# Reading a minibinder interface on a YCII-related protein

The target is a YCII-related domain-containing protein, possibly a single domain of it. Its site combines a stretch of helix, neighbouring strands and flanking loops, offering greasy side chains, polar groups and backbone to a 70-residue minibinder.

Target sequence: MTQYLLSVNQPDGPPPPSVDLGKVMRDVNVVIAEMKASGAWVFNGGLHPASTATVLRLQAGDVLITDGPYAEGKEHVGGLCIINAPDLDAALEWGRKLARAISLPIEVRPFQEEAED

Starting binder: RSFFERLVARAERRYASGSPAQREVLRKLRAMRKEYRKDPEAFENNWILLVFSLLNAGSDHIDEFLALFD

In silico complex, binder last:
């Protein structure tokens, strides 16, 4: 079993007119419930807007603090889910279900497993 | 009214005198409304946050929560 990060990337701005938020709610809940029922679910959460981010950088021996996201752009991670899956193919199937529910790009990245003692 | 404000208004109409589970859903939505009203555009311009925040708020009584969406 490996943990996978499923990230939802969202453009700035309101949902497109074609997005029915009530349907999104129901469909996301179905996927999360299936994850929990199978034991795959670890965590999920939404993130506050990228404009609320703060970056700390070491620069010339000092730690500088600047407002805003590290990566500038019009799309940012808006939410995430962490799952356990036996392999990437299983994780991608969860990602496919989530992509259908949300209609936004889902990035799937494996966590590096730590060696068991 | 925004999507979220309409949702809370619906919960107020349907759940103010409802079961303990329905009243708890309403209580959590009202608590979330306080955070929403501090910066409504932040939630509306970041609607995935709204989705995940609402699902988390309704998670203890998910059937009662989802009934608000028909």

All structures and binding effects here come from computation, and none from measurement. Each mutant is compared with the baseline, the best design so far. Edits always refer to the binder.

## The aromatic contacts and the loop before helix 4

What happens with p.Phe3Leu + p.Trp47Tyr?

Result: a predicted loss. Leu3 still meets target Leu21, as Phe3 does. Trp47, however, spreads across target Gln10, Pro14, Pro15, Val19, Leu21, Ile102 and Leu104, while Tyr47 keeps only Pro15, Val19 and Leu104 and drops the backbone hydrogen bond to Gln10. The smaller ring probably covers this patch less well, though either edit could contribute.

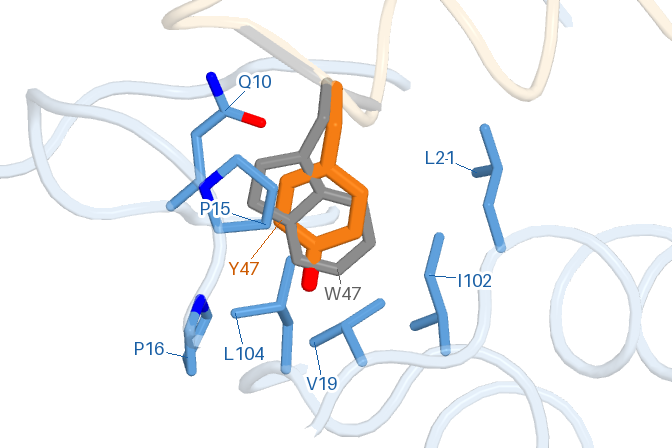
The p.Trp47Tyr edit near target Gln10, Pro15, Val19 and Leu104, with the old side chain gray, the new one orange and target residues blue. Here and below, any dashes link polar atoms that lie close in one sampled model; the text goes by what most predictions agree on, which may be fewer bonds.

How does p.Phe3Asp + p.Asn46His compare?

Result: the predicted effect is negative. Asp3 gives up the contact with target Leu21. His46 stays against target Pro49 but lacks the hydrogen bonds from Asn46 to target Gln10 and the Leu47 backbone. Both the nonpolar and the polar losses may matter.

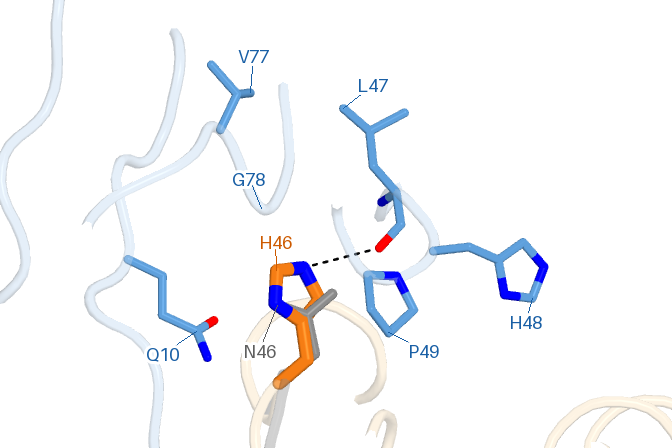
The p.Asn46His edit beside target Gln10, Leu47 and Pro49.

## Along helix 4 and its entry loop

What follows from p.Phe3Ile + p.Leu55His?

Result: the mutant is predicted to bind worse. Ile3 retains target Leu21. Leu55 rests on target Met25 and Val28, whereas His55 lies against Asn29 and Ile32. A polar ring may suit that greasy helix face poorly, but the edits are not separated.

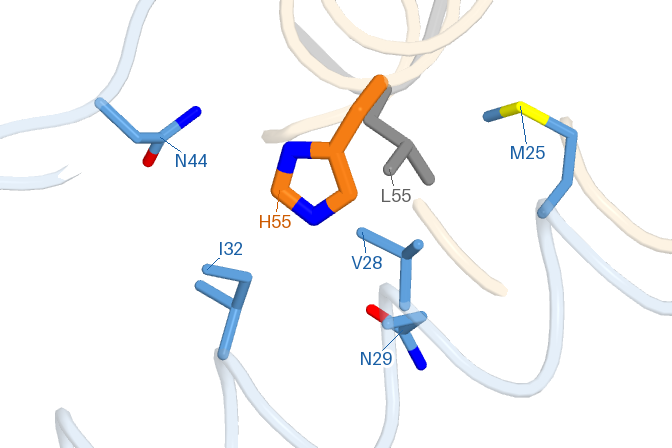
The p.Leu55His edit near target Met25, Val28, Asn29 and Ile32.

And p.Asn46Gln + p.Ile48Gln?

Result: this pair is predicted to destabilize the complex. Gln46 holds no lasting contact. Ile48 nestles among target Val8, Gln10, Gly78, Ile102 and Leu104, but Gln48 only grazes Gln10, and the binder shifts position. A long polar chain plausibly fits this mostly nonpolar pocket badly, although the lost Asn46 bonds could also count.

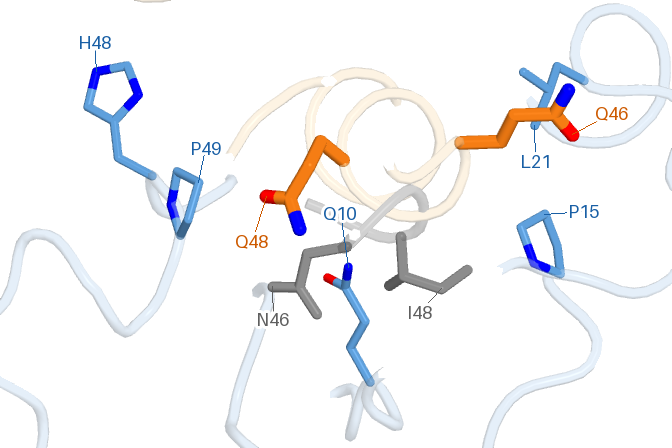
The p.Asn46Gln + p.Ile48Gln edits near target Gln10, His48 and Pro49, with the old binder laid onto the new pose.

What does p.Leu54Pro do?

Result: the predicted effect is negative. Leu54 leans on target Met25, and Pro54 has no stable partner. Farther off, binder Ile48 loses target Val8 and its backbone bond to Gln10. Proline cannot donate a helical hydrogen bond, so it may disturb the whole of helix 4.

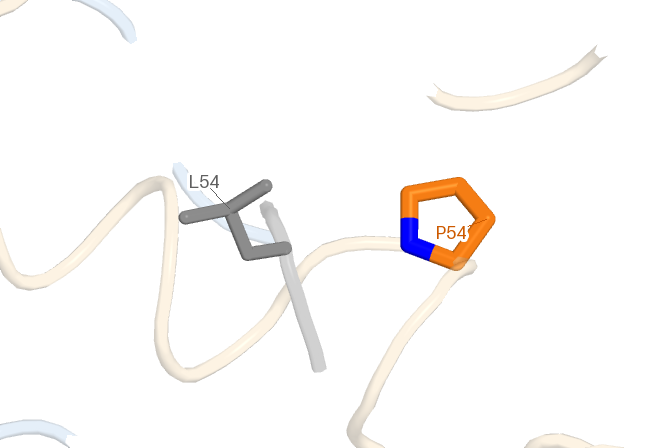
The p.Leu54Pro edit, with the old binder laid onto the new pose and no target residue near enough to draw.

How does p.Asn46Tyr fare?

Result: a predicted loss. Tyr46 touches target Gln10, Pro49 and Ala50 and hydrogen-bonds to Asp12, replacing the Asn46 bonds to Gln10 and the Leu47 backbone. New contacts need not help, and the ring may simply be too bulky for this loop position.

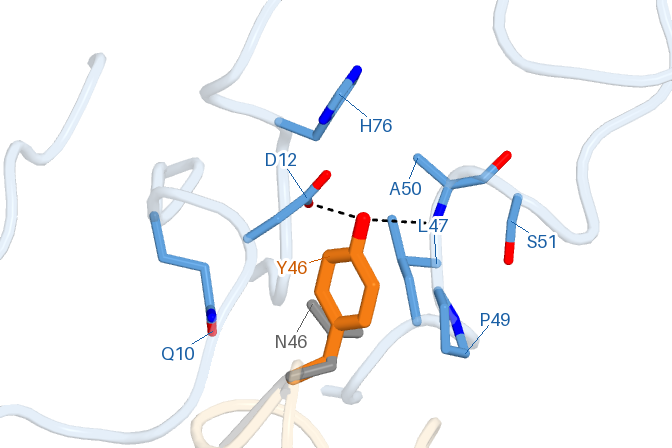
The p.Asn46Tyr edit among target Gln10, Asp12, Pro49 and Ala50.

What comes of p.Leu49Ser + p.Ser53Thr?

Result: a predicted gain, and both edits enter the baseline. Leu49 lies on target Gly46, Leu47 and His48. Ser49 lets go of His48 but adds a hydrogen bond to the Leu47 backbone. Thr53 just brushes target Gly46, where Ser53 has no regular contact, and binder Phe52 trades target Gly46 for Val8 and Ile102. A small hydroxyl probably suits this accessible backbone, though the credit cannot be divided.

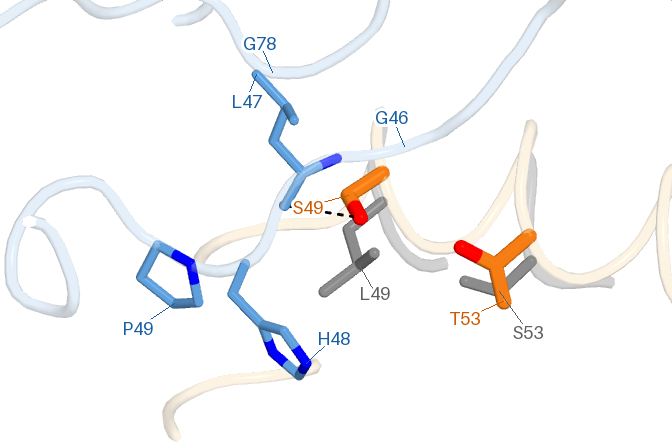
The p.Leu49Ser + p.Ser53Thr edits beside target Gly46, Leu47 and His48.

What about p.Ser49Arg + p.Leu54Tyr?

Result: a large predicted loss. Arg49 touches target Leu47 and His48 but forfeits Gly46 and the serine's backbone bond. Tyr54 loses the leucine's hold on target Met25. Both replacements are larger, and either may be hard to accommodate.

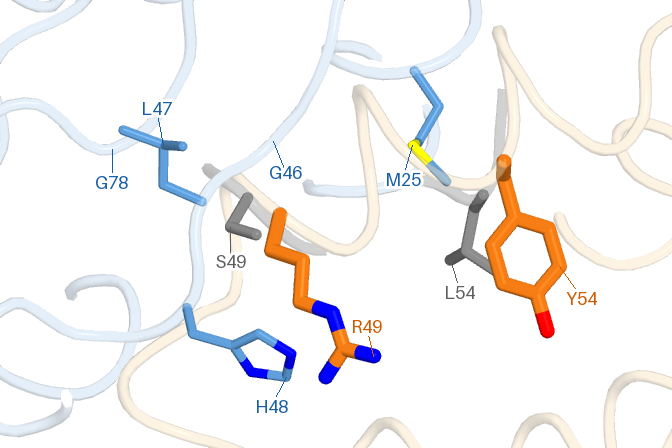
The p.Ser49Arg + p.Leu54Tyr edits with target Met25, Gly46, Leu47 and His48.

## The strand surface and its surroundings

Where does p.Phe52His + p.Phe69Asp lead?

Result: the mutant is predicted to bind far worse. No reliable binding arrangement emerges, so its contacts cannot be read. In the baseline, Phe52 covers target Val8, Asn44, Gly45, Gly79 and Ile102, and Phe69 rests on Gly22 and Met25, with a backbone bond to Arg26. Making both positions polar probably removes too much nonpolar packing.

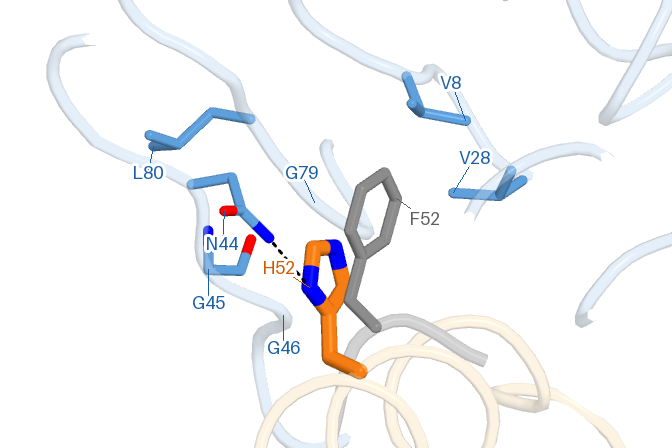
The p.Phe52His edit near target Val8, Asn44, Gly45 and Gly79.

What is the effect of p.Asn46Leu?

Result: essentially no predicted change, so the baseline keeps Asn46. Leu46 exchanges target Pro49 and the Leu47 backbone bond for packing on Gln10 and Gly78, while binder Trp47 regains a backbone bond to Gln10. These changes appear to balance, suggesting that a side chain of similar size can manage without the asparagine's bond.

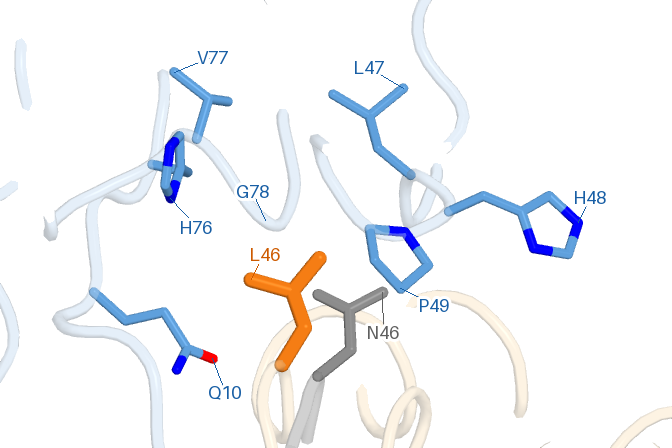
The p.Asn46Leu edit near target Gln10, Leu47, Pro49 and Gly78.

## Around the proline-rich loop and the nearby pocket

How does the complex respond to p.Phe3Lys?

Result: the edit is predicted to destabilize it. Phe3 sits against target Leu21, whereas Lys3 only skims Val19 and Leu21. A flexible, charged chain is probably a poor cover for these nonpolar residues.

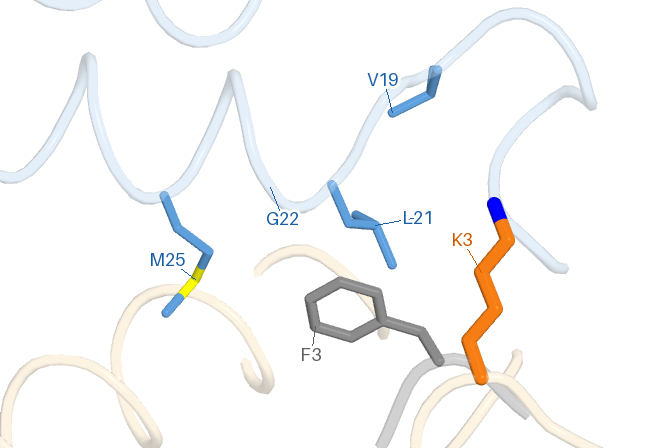
The p.Phe3Lys edit beside target Val19 and Leu21.

What happens with p.Phe3Ile + p.Trp47Val?

Result: the predicted effect is negative. Ile3 preserves the contact with target Leu21. Val47 reaches only target Pro15, abandoning Pro14, Val19, Leu21 and Leu104. As with tyrosine, lost coverage is a likely cause, but position 3 changes in both mutants too.

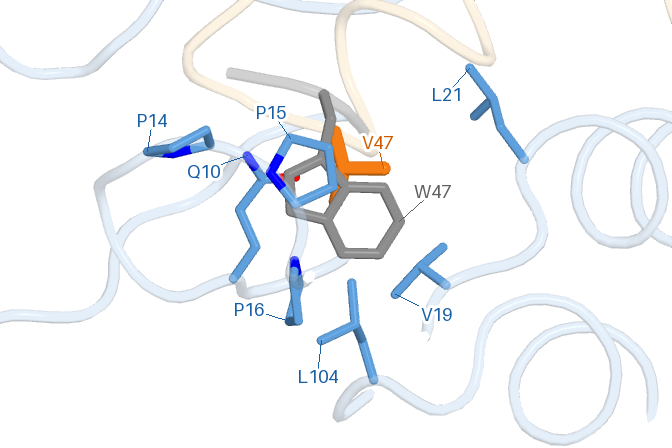
The p.Trp47Val edit with target Pro14, Pro15, Val19, Leu21 and Leu104.

What does p.Ile48Thr bring?

Result: it is predicted to stabilize the complex and joins the baseline. Thr48 gives up target Gly78 and Leu104 but keeps Val8, Gln10, Ile102 and the backbone bond to Gln10. Its side chain adds another hydrogen bond to Gln10, and binder Trp47 also recovers its backbone bond there. Unlike glutamine, threonine is short and branched, so it probably satisfies the pocket's polar group while still fitting its nonpolar walls.

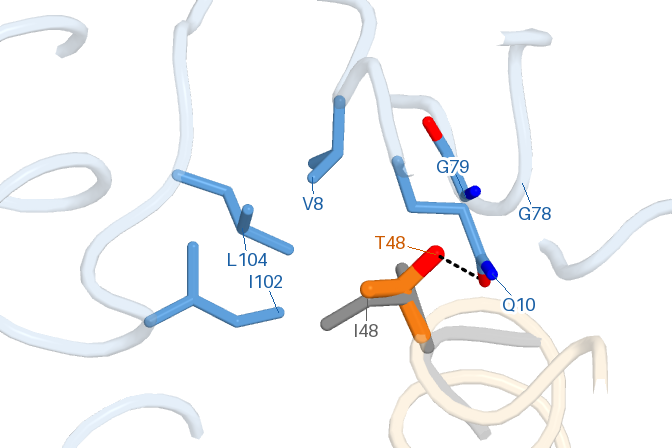
The p.Ile48Thr edit among target Val8, Gln10, Ile102 and Leu104.

How does p.Glu44Arg + p.Asn46Ala turn out?

Result: the mutant is predicted to bind worse. Glu44 and Arg44 both make only glancing contact near target Gly13 and Pro14. Ala46 keeps target Pro49 but loses the Leu47 backbone bond, without the replacement packing that leucine offers. Alanine may be too small, though the charge reversal could also contribute.

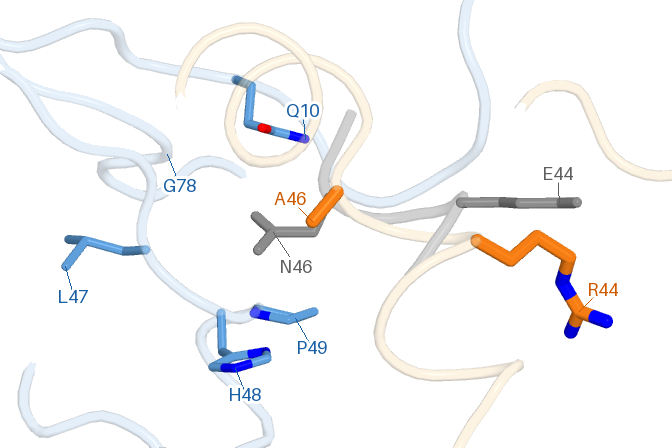
The p.Glu44Arg + p.Asn46Ala edits, with target Gln10, Leu47 and Pro49.

And p.Thr48Ile + p.Leu54Met?

Result: a predicted loss. Ile48 recovers target Leu104 but cannot make the side-chain bond to Gln10. Met54 touches target Met25, just as Leu54 does. The outcome agrees with the earlier preference for threonine, although methionine may share responsibility.

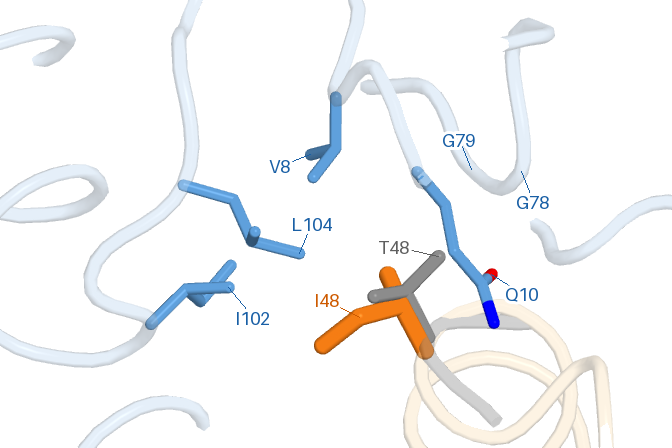
The p.Thr48Ile edit near target Val8, Gln10, Ile102 and Leu104.

## Helix 3 and the target's helix face

What follows from p.Asn45Ser + p.Leu54Met?

Result: the pair is predicted to destabilize the complex. Ser45 retains the backbone bond to target Gln10 but loses both the packing on Gly13 and the backbone-to-backbone bond with it. Met54 again meets target Met25. A looser grip on the loop is plausible, but methionine is never tested alone and may carry a cost.

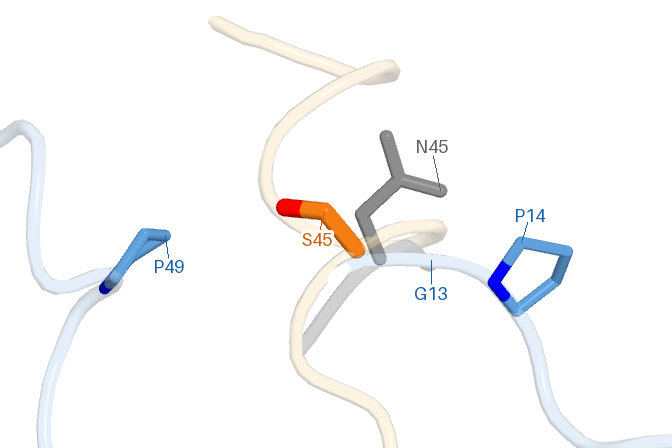
The p.Asn45Ser edit beside target Gly13, Pro14 and Pro49.

What does p.Phe43Tyr + p.Phe69Leu do?

Result: the mutant is predicted to bind better, and both edits are kept. Phe43 has no persistent target contact, while Tyr43 hydrogen-bonds to target His48 and lies against His48 and Pro49. Leu69 holds target Met25, as Phe69 does, and swaps Gly22 for Arg26. The added hydroxyl is an appealing explanation, but neither edit is isolated.

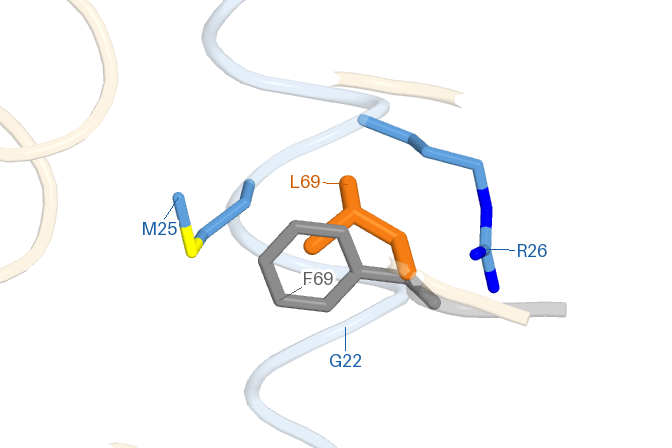
The p.Phe69Leu edit beside target Gly22, Met25 and Arg26.

## The assembled interface

The best design overall carries p.Phe43Tyr + p.Ile48Thr + p.Leu49Ser + p.Ser53Thr + p.Phe69Leu. It is predicted to bind far better than the starting binder, and its interface is modelled with confidence.

Final binder: RSFFERLVARAERRYASGSPAQREVLRKLRAMRKEYRKDPEAYENNWTSLVFTLLNAGSDHIDEFLALLD

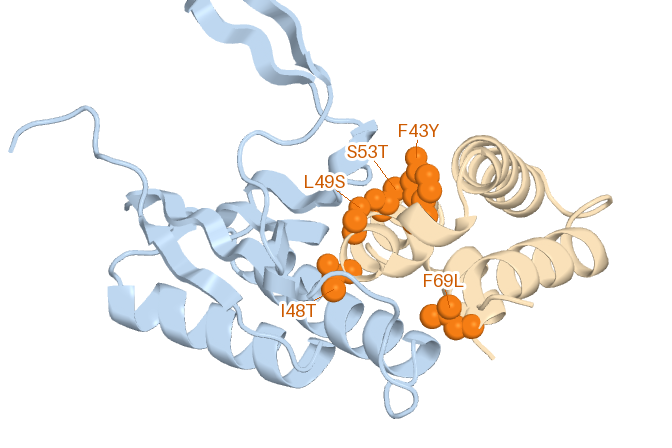
The whole final complex, with the target pale blue, the binder pale orange and side chains that differ from the start as orange spheres.

## What this target wants

The predictions favor broad nonpolar coverage, carried mainly by binder helix 4. Trp47 spans the target's proline-rich loop and nearby greasy residues, and Phe52 lies over its glycine-rich strands. Binder Val51, Leu54, Leu55 and Leu69 gather around target Met25, while Phe3 covers target Leu21.

They also favor short polar side chains where a partner is close: binder Thr48 at target Gln10, and Ser49 at the target's Leu47 backbone. Of these, only the threonine's benefit is isolated. Binder position 46 does best with a medium-sized residue, asparagine or leucine. At the edges, the preferred design has Asn45 against target Gly13 and Tyr43 bonded to target His48.

The predictions argue against a charge at binder position 3, tyrosine at 46 and proline at 54. On the weaker evidence of paired edits, they also discourage shrinking Trp47, placing long polar chains at 48 or 49, enlarging Leu54, and putting polar residues at 52, 55 or 69.